Student: How does an antibody grip a site where hydrophobic side chains and a loop's exposed backbone lie among charged residues? The target is a GNAT family acetyltransferase from Clostridia.

Target sequence: MLELKDFMPVNFLKKEKFTGSHNGMRFRMEKLDLDGEDGPRLGVTIWPEPYGYDATPEEEKEQQILSFDADGIAKGVDWLNEQFEGQKARWKAVSRG

Starting Fv: VH: QVQLQESGPGLVKPSETLSLTCTVSGFLDSLNLYHWVRQAPGKGLEWLGVIFYSGDTDYNTPFTSRLTISVDTSKNQFSLKLSSVTAADTAVYYCARNDYKMDYHWGQGTLVTVSS VL: EIVLTQSPDFQSVTPKEKVTITCRASQSVLIYLHWYQQKPDQSPKLLIKHASTLQSGIPSRFSGSGSGTDFTLTINSLEAEDAATYYCQQSFDFPVTFGQGTKLEIK

In silico complex, binder last:
């Protein structure tokens, strides 16, 4: 199970992208600048191992867009855990341990 | 096991630039943040700013016009320059590093006195 | 800027007694709240990270709890060597901020 302590806070995400893996599920949290003058959003993307973000076809990626704040980070981690459990067979098919 | 060591002059004249270097015994890592913090005599801790492995910085608001933090990844060092110092800048200066797991490592601190 | 307010500022405590120090954040920092001990002429020493994770080498009499805005550091049976100043620190947003400190003395 992924926990908040496994993730970088908002100050890091203002400058960098945070990428990790969880038993076959790859993920990235990042600041997104979307349409208009809305300010930044939090993008949370998942895809299967073994490749990195750029090498993975877009049709294999799923993304959740959340607020760029404490609430969004907490909901992002919850979403990652939901996707891990909800697609368990997908992750087991590519997991090595 | 990670160790940080501050170095630089302990005495700086008013209006001059305070310059310190922090040497990290491990290697610099792209998931780490590198900080400068100071503590004036008898006072609490004051965060000055941070530098990312990429060279991007963020400075505490009172220092934005006077502070420069830089990194030299080939030497495992990051540095502080604080311009136009006054007696109010007399403090123990600490360098610190945190990783994404919030394992903070602090240097021993170095006293810098601003005096004529 | 996220302001951290500690309570109390100062406490004189009998050995073996329980000590509780609080830190209140002006807005949520989730679990990105850390506790430090500082003795005179020493650098701050990390005791607890992420509100409740006890650091290696720190005695089990130290514990932390809380999330969001309200955090507590507890020393369950105070020892003489625990006389120090204690700081909370948030690492959620910039600027990184510290509480004003809580000084503990032994009676």
């Amino acid at each position: 199970m992924l926990e908040l302590k496994d993730f970088m806070p908002v100050n890091f995400l203002k400058k960098e992208k945070f990428t990790g893996s969880h038993n076959g599920m790859r993920f990235r949290m990042e600041k997104l600048d979307l349409d208009g003058e809305d300010g930044p959003r939090l993008g949370v993307t998942i895809w299967p191992e073994p490749y990195g973000y750029d090498a993975t076809p877009e049709e294999e990626k799923e993304q959740q867009i959340l607020s760029f704040d404490a609430d969004g980070i907490a909901k992002g981690v919850d979403w990652l855990n939901e996707q891990f459990e909800g697609q368990k067979a997908r992750w087991k098919a590519v997991s090595r341990g | 096991q990670v160790q940080l060591q501050e170095s630089g002059p302990g005495l700086v004249k008013p209006s001059e630039t305070l310059s310190l270097t922090c040497t990290v015994s491990g290697f610099l890592d792209s998931l780490n943040l590198y900080h400068w913090v100071r503590q004036a005599p008898g006072k609490g801790l004051e965060w000055l700013g941070v530098i990312f492995y990429s060279g991007d910085t963020d400075y505490n608001t009172p220092f934005t016009s006077r502070l420069t933090i830089s990194v030299d990844t080939s030497k495992n060092q990051f540095s502080l320059k604080l311009s136009s110092v006054t007696a109010a800048d007399t403090a123990v200066y600490y360098c610190a590093r945190n990783d994404y797991k919030m394992d903070y490592h602090w240097g021993q601190g170095t006293l810098v006195t601003v005096s004529s | 800027e996220i302001v951290l307010t500690q309570s109390p500022d100062f406490q004189s405590v009998t050995p073996k007694e329980k000590v509780t120090i609080t830190c209140r954040a002006s807005q949520s920092v989730l679990i990105y709240l850390h506790w430090y001990q500082q003795k005179p002429d020493q650098s701050p020493k990390l005791l607890i990270k992420h509100a409740s994770t006890l650091q290696s080498g720190i005695p089990s009499r130290f514990s932390g709890s809380g999330s969001g805005t309200d955090f507590t550091l507890t020393i369950n049976s105070l020892e003489a060597e625990d006389a120090a100043t204690y700081y909370c620190q948030q690492s959620f947003d910039f600027p990184v901020t510290f509480g004003q400190g809580t000084k503990l003395e032994i009676k």

Tutor: It has to cover the nonpolar surface while leaving polar groups with a partner or with water. None of these binders has been made or tested, so structures and binding effects alike are predictions. Numbering runs sequentially along each chain, without an antibody scheme.

Student: How would F to S at light-chain position 94 change engagement with the target?

Tutor: Predicted engagement is about unchanged. This CDR-L3 phenylalanine rests against target N11, while serine only grazes N11 and K14, so the ring seems dispensable. The parent sequence, meaning the best design so far, stays.

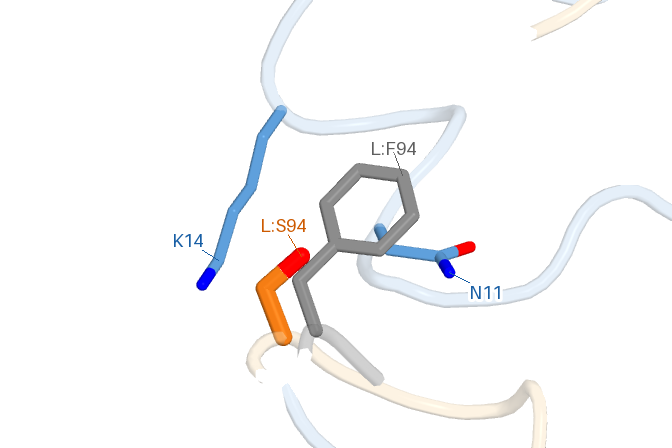
Light-chain F to S at position 94, with the old side chain gray, the new one orange, and target N11 and K14 blue. Only one of the repeated predictions is pictured each time, with dashes for its possible hydrogen bonds; some don't hold up in repeat predictions, and the text doesn't count them.

Student: Does F to T at that position disrupt association?

Tutor: No, modelled association is essentially unaffected. Threonine trades the packing against target N11 for a hydrogen bond to K14, with no clear advantage. Phenylalanine stays.

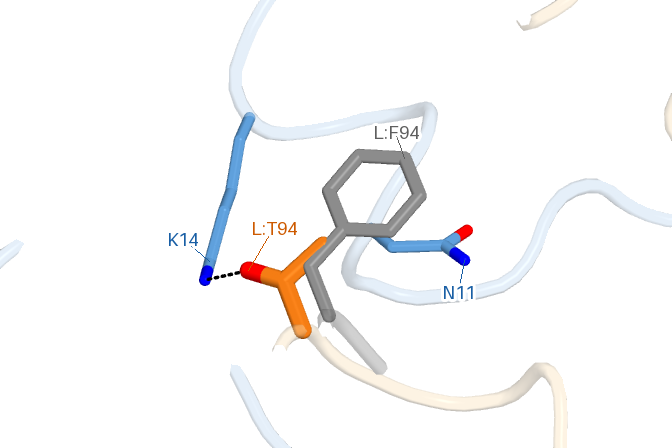
Light-chain F to T at position 94, near target N11 and K14.

Student: Is the mutant with L to F at light-chain position 30 predicted to improve on the parent sequence?

Tutor: No, it is a large step backward. This CDR-L1 leucine fits against the target's helical residues L4, A70 and I73. The mutant has no reliable bound model, perhaps because a rigid ring is too bulky there.

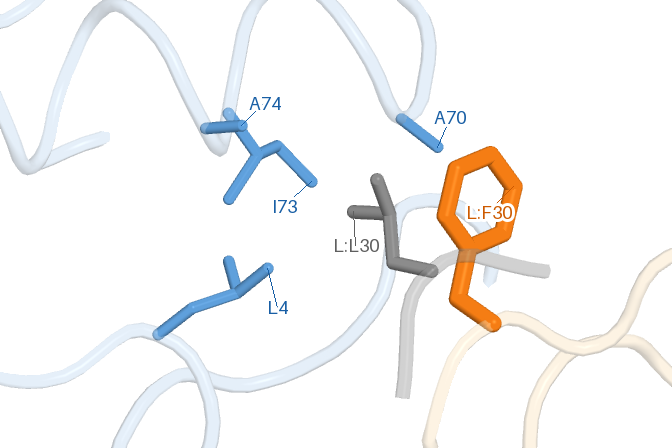
Light-chain L to F at position 30, near target L4, A70, I73 and A74.

Student: Assess whether Y to A at light-chain position 32 damages binding.

Tutor: It does; predicted binding suffers badly. This CDR-L1 tyrosine hydrogen-bonds to the backbone of target L4 and F7 and lies against P9. Alanine lacks both hydroxyl and ring, and no convincing complex emerges.

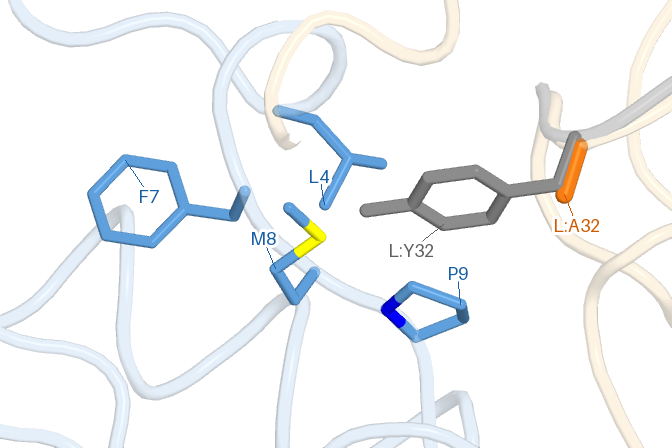
Light-chain Y to A at position 32, near target L4, F7 and P9.

Student: True or false: Y to G there would cost some binding.

Tutor: True, much of the predicted binding is lost. Glycine has no side chain to reach the target loop and may also loosen CDR-L1. The antibody's placement is uncertain.

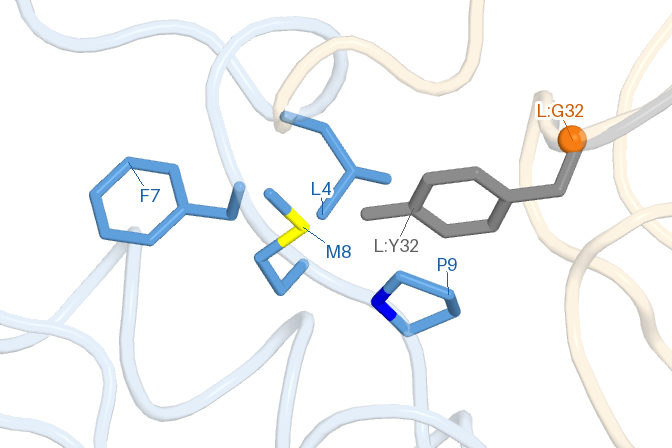
Light-chain Y to G at position 32, near target L4, F7 and P9.

Student: Does Y to L there impair binding?

Tutor: Yes, computed binding is severely impaired, with no dependable pose. Hydrophobic character alone apparently cannot stand in for the tyrosine's contacts. The starting Fv remains the parent sequence.

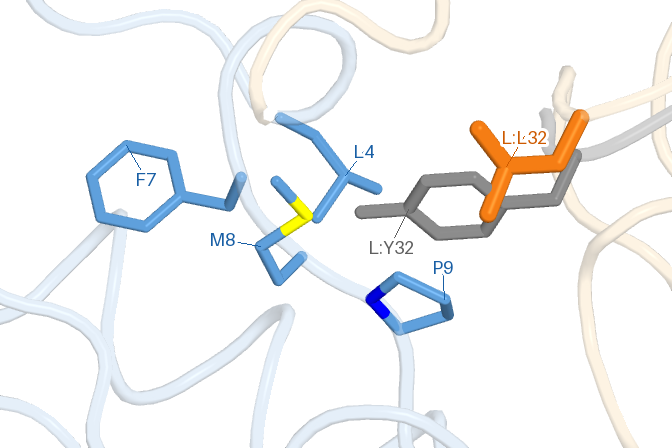
Light-chain Y to L at position 32, near target L4, F7 and P9.

Student: How would F to W at heavy-chain position 52 change engagement?

Tutor: It greatly strengthens predicted engagement, and this mutant becomes the parent sequence. The CDR-H2 phenylalanine touches target F12, K15 and E16, whereas tryptophan rests against just K15. A broad indole may suit lysine's long hydrocarbon stem, but the contacts alone do not explain so large a gain.

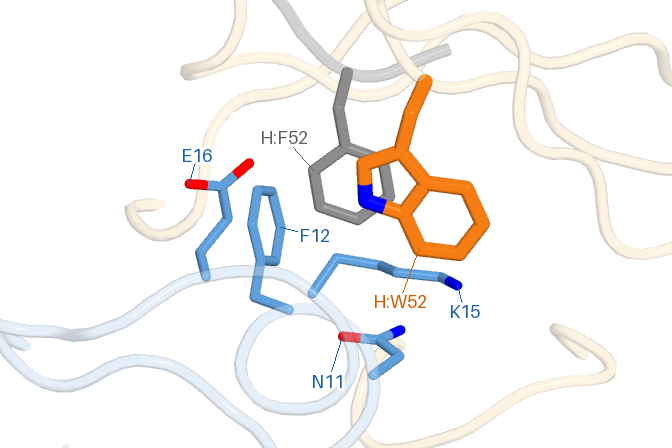
Heavy-chain F to W at position 52, near target N11, F12, K15 and E16.

Student: On this new parent sequence, does Y to M at light-chain position 32 disrupt association?

Tutor: No, predicted association is about the same. Methionine keeps the contact with target P9 but gives up the backbone hydrogen bonds, suggesting they are dispensable in this background. The replacement is not carried forward.

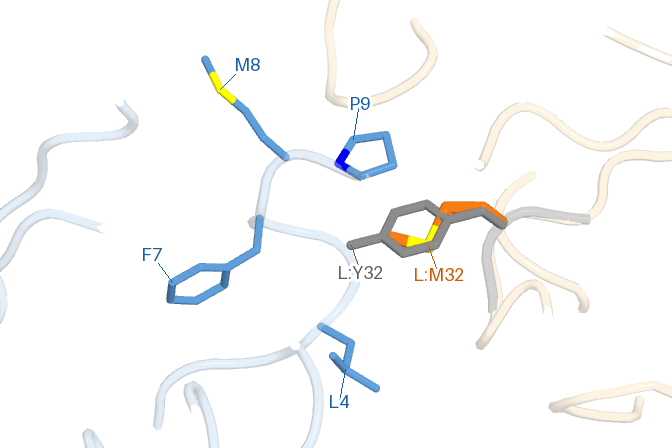
Light-chain Y to M at position 32, near target L4, F7 and P9.

Student: Is D to F at heavy-chain position 99 predicted to be an improvement?

Tutor: No, a major step backward. This CDR-H3 aspartate only brushes target F12, yet the mutant cannot be placed with confidence. A large ring may crowd the interface or distort CDR-H3.

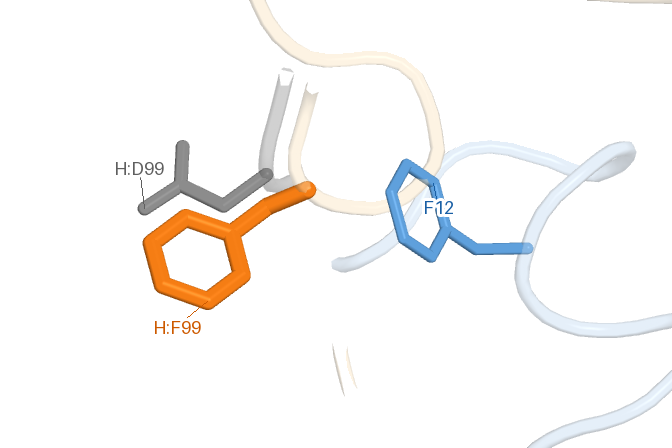
Heavy-chain D to F at position 99, laid onto the parent sequence's pose beside target F12.

Student: Assess whether Y to L at light-chain position 32 damages binding with heavy-chain W52 present.

Tutor: It does; modelled binding again suffers greatly, and no trustworthy pose remains. Since methionine is tolerated in this same background, shape probably matters: its flexible, unbranched chain may reach target P9 in a way branched leucine cannot.

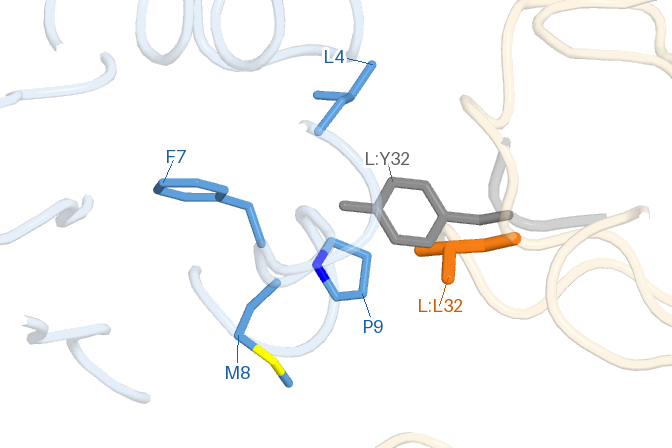
Light-chain Y to L at position 32, beside target L4, F7, M8 and P9.

Student: True or false: Y to V at heavy-chain position 100 would cost some binding.

Tutor: False; predicted binding is retained. This CDR-H3 tyrosine spans target F7, M8, F12 and F18, while valine keeps only M8. Shifts elsewhere in the heavy chain may compensate: W52 meets target F12 in place of L33, D58 forms a salt bridge to target K15 as D56 loses its packing there, and M102 meets target P9. Tyrosine stays.

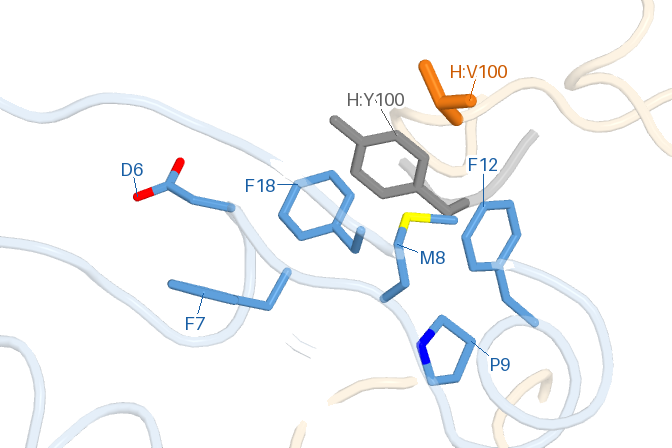
Heavy-chain Y to V at position 100, near target F7, M8, F12 and F18.

Student: Does Y to F there impair binding?

Tutor: No; computed binding is left intact. Phenylalanine covers the same nonpolar target residues, so the hydroxyl appears to add little. The parent sequence stands.

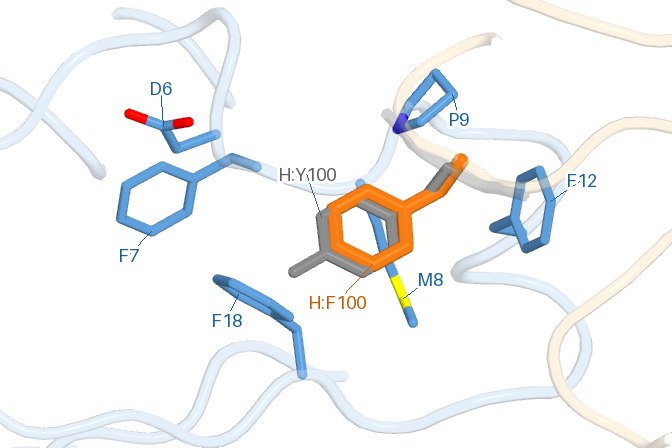
Heavy-chain Y to F at position 100, near target F7, M8, F12 and F18.

Student: How would F to Y at light-chain position 94 change engagement?

Tutor: Predicted engagement is about unchanged, so phenylalanine stays. Either ring lies against target N11. Heavy-chain W52 gains target F12 and E16, and heavy-chain D58 pairs with target K15, but heavy-chain L33 and Y100 lose target F12 and F7, respectively. These shifts may cancel.

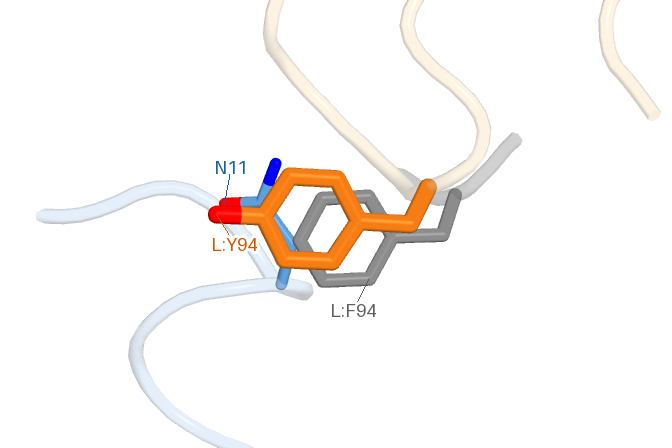
Light-chain F to Y at position 94, near target N11.

Student: Does S to T at heavy-chain position 30 disrupt association?

Tutor: No, predicted association is promoted, and the replacement joins the parent sequence. In CDR-H1, both residues merely graze target E16, so the contacts offer no explanation. Threonine's branching might steady the antibody loop.

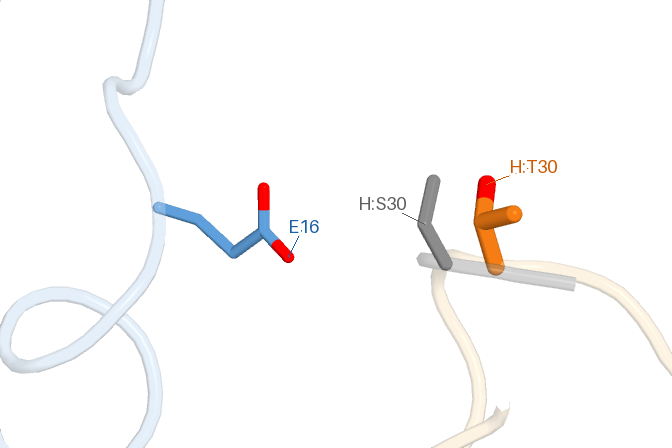
Heavy-chain S to T at position 30, near target E16.

Student: Is F to R at light-chain position 92 predicted to be an improvement?

Tutor: No, roughly equal, so it is not kept. This CDR-L3 phenylalanine nestles against target P9, V10, A70 and I73, with backbone-to-backbone hydrogen bonds to V10 and N11. Arginine retains only A70 and adds a salt bridge to target D71. Light-chain L30 loses target I73 and light-chain Y32 loses its hydrogen bonds, while heavy-chain T30 hydrogen-bonds to target E16 and heavy-chain W52 engages target N11. The new, largely polar contacts may offset the losses.

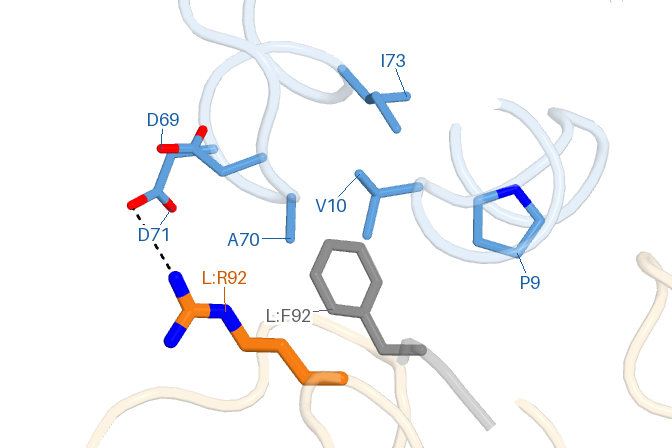
Light-chain F to R at position 92, near target P9, V10, A70, D71 and I73.

Student: Assess whether Y to W at light-chain position 32 damages binding.

Tutor: It doesn't; predicted binding improves, and this mutant becomes the parent sequence. Tryptophan gives up tyrosine's hydrogen bonds but covers target L4 and M8 as well as P9, while heavy-chain W52 gains contact with target N11. Broader nonpolar coverage seems to outweigh the lost bonds.

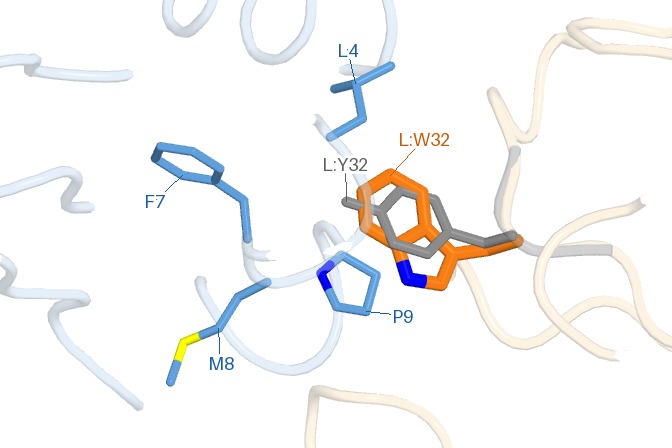
Light-chain Y to W at position 32, near target L4, F7, M8 and P9.

Student: True or false: D to N at heavy-chain position 99 would cost some binding.

Tutor: False; modelled binding is retained. Both residues skim target F12. Taken with the phenylalanine mutant, this suggests that size matters more than charge here. Aspartate stays.

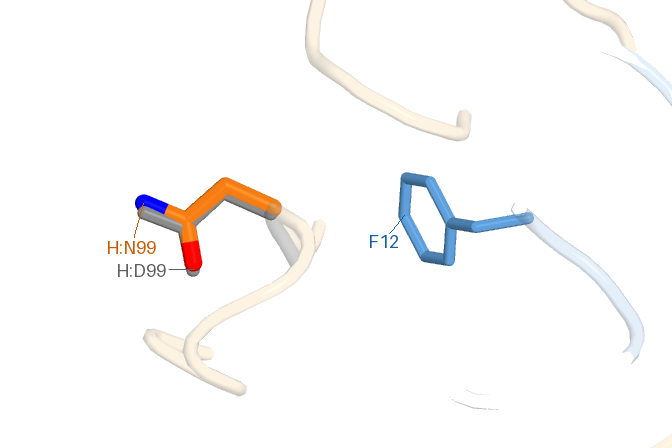
Heavy-chain D to N at position 99, near target F12.

Student: Which sequence ranks highest overall?

Tutor: The one combining heavy-chain F to W at position 52, heavy-chain S to T at position 30 and light-chain Y to W at position 32. Its predicted binding is far better than the starting Fv's, and its interface is modelled with confidence.

Final Fv: VH: QVQLQESGPGLVKPSETLSLTCTVSGFLDTLNLYHWVRQAPGKGLEWLGVIWYSGDTDYNTPFTSRLTISVDTSKNQFSLKLSSVTAADTAVYYCARNDYKMDYHWGQGTLVTVSS VL: EIVLTQSPDFQSVTPKEKVTITCRASQSVLIWLHWYQQKPDQSPKLLIKHASTLQSGIPSRFSGSGSGTDFTLTINSLEAEDAATYYCQQSFDFPVTFGQGTKLEIK

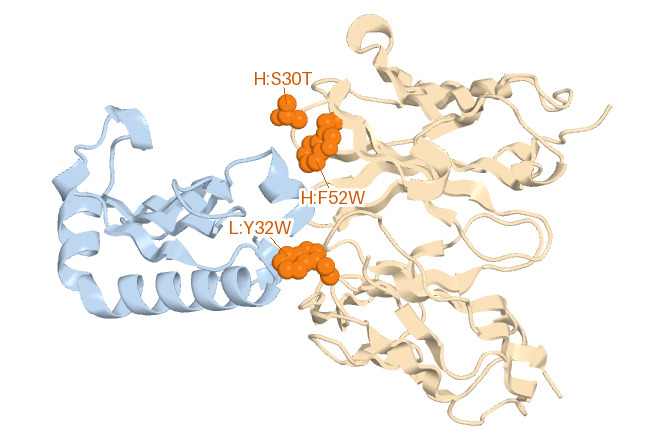
The final complex, with the target pale blue, the binder pale orange and side chains that differ from the start as orange spheres.

Student: What does this target want from a binder?

Tutor: The predictions favor tryptophan at heavy-chain 52, against target N11, F12 and K15, and at light-chain 32, over target L4, M8 and P9. They also favor leucine over phenylalanine at light-chain 30 and, for unclear reasons, threonine over serine at heavy-chain 30.

Around these, light-chain F92 and heavy-chain Y100 cover nonpolar surface, though both tolerate the replacements tried, as does light-chain F94. Heavy-chain D56 and light-chain D93 pair with target K15 and K14, but no mutant probes their importance.

The predictions argue against glycine, alanine or leucine at light-chain 32, and against phenylalanine at light-chain 30 or heavy-chain 99. Large rings appear to help only where the site has room for them.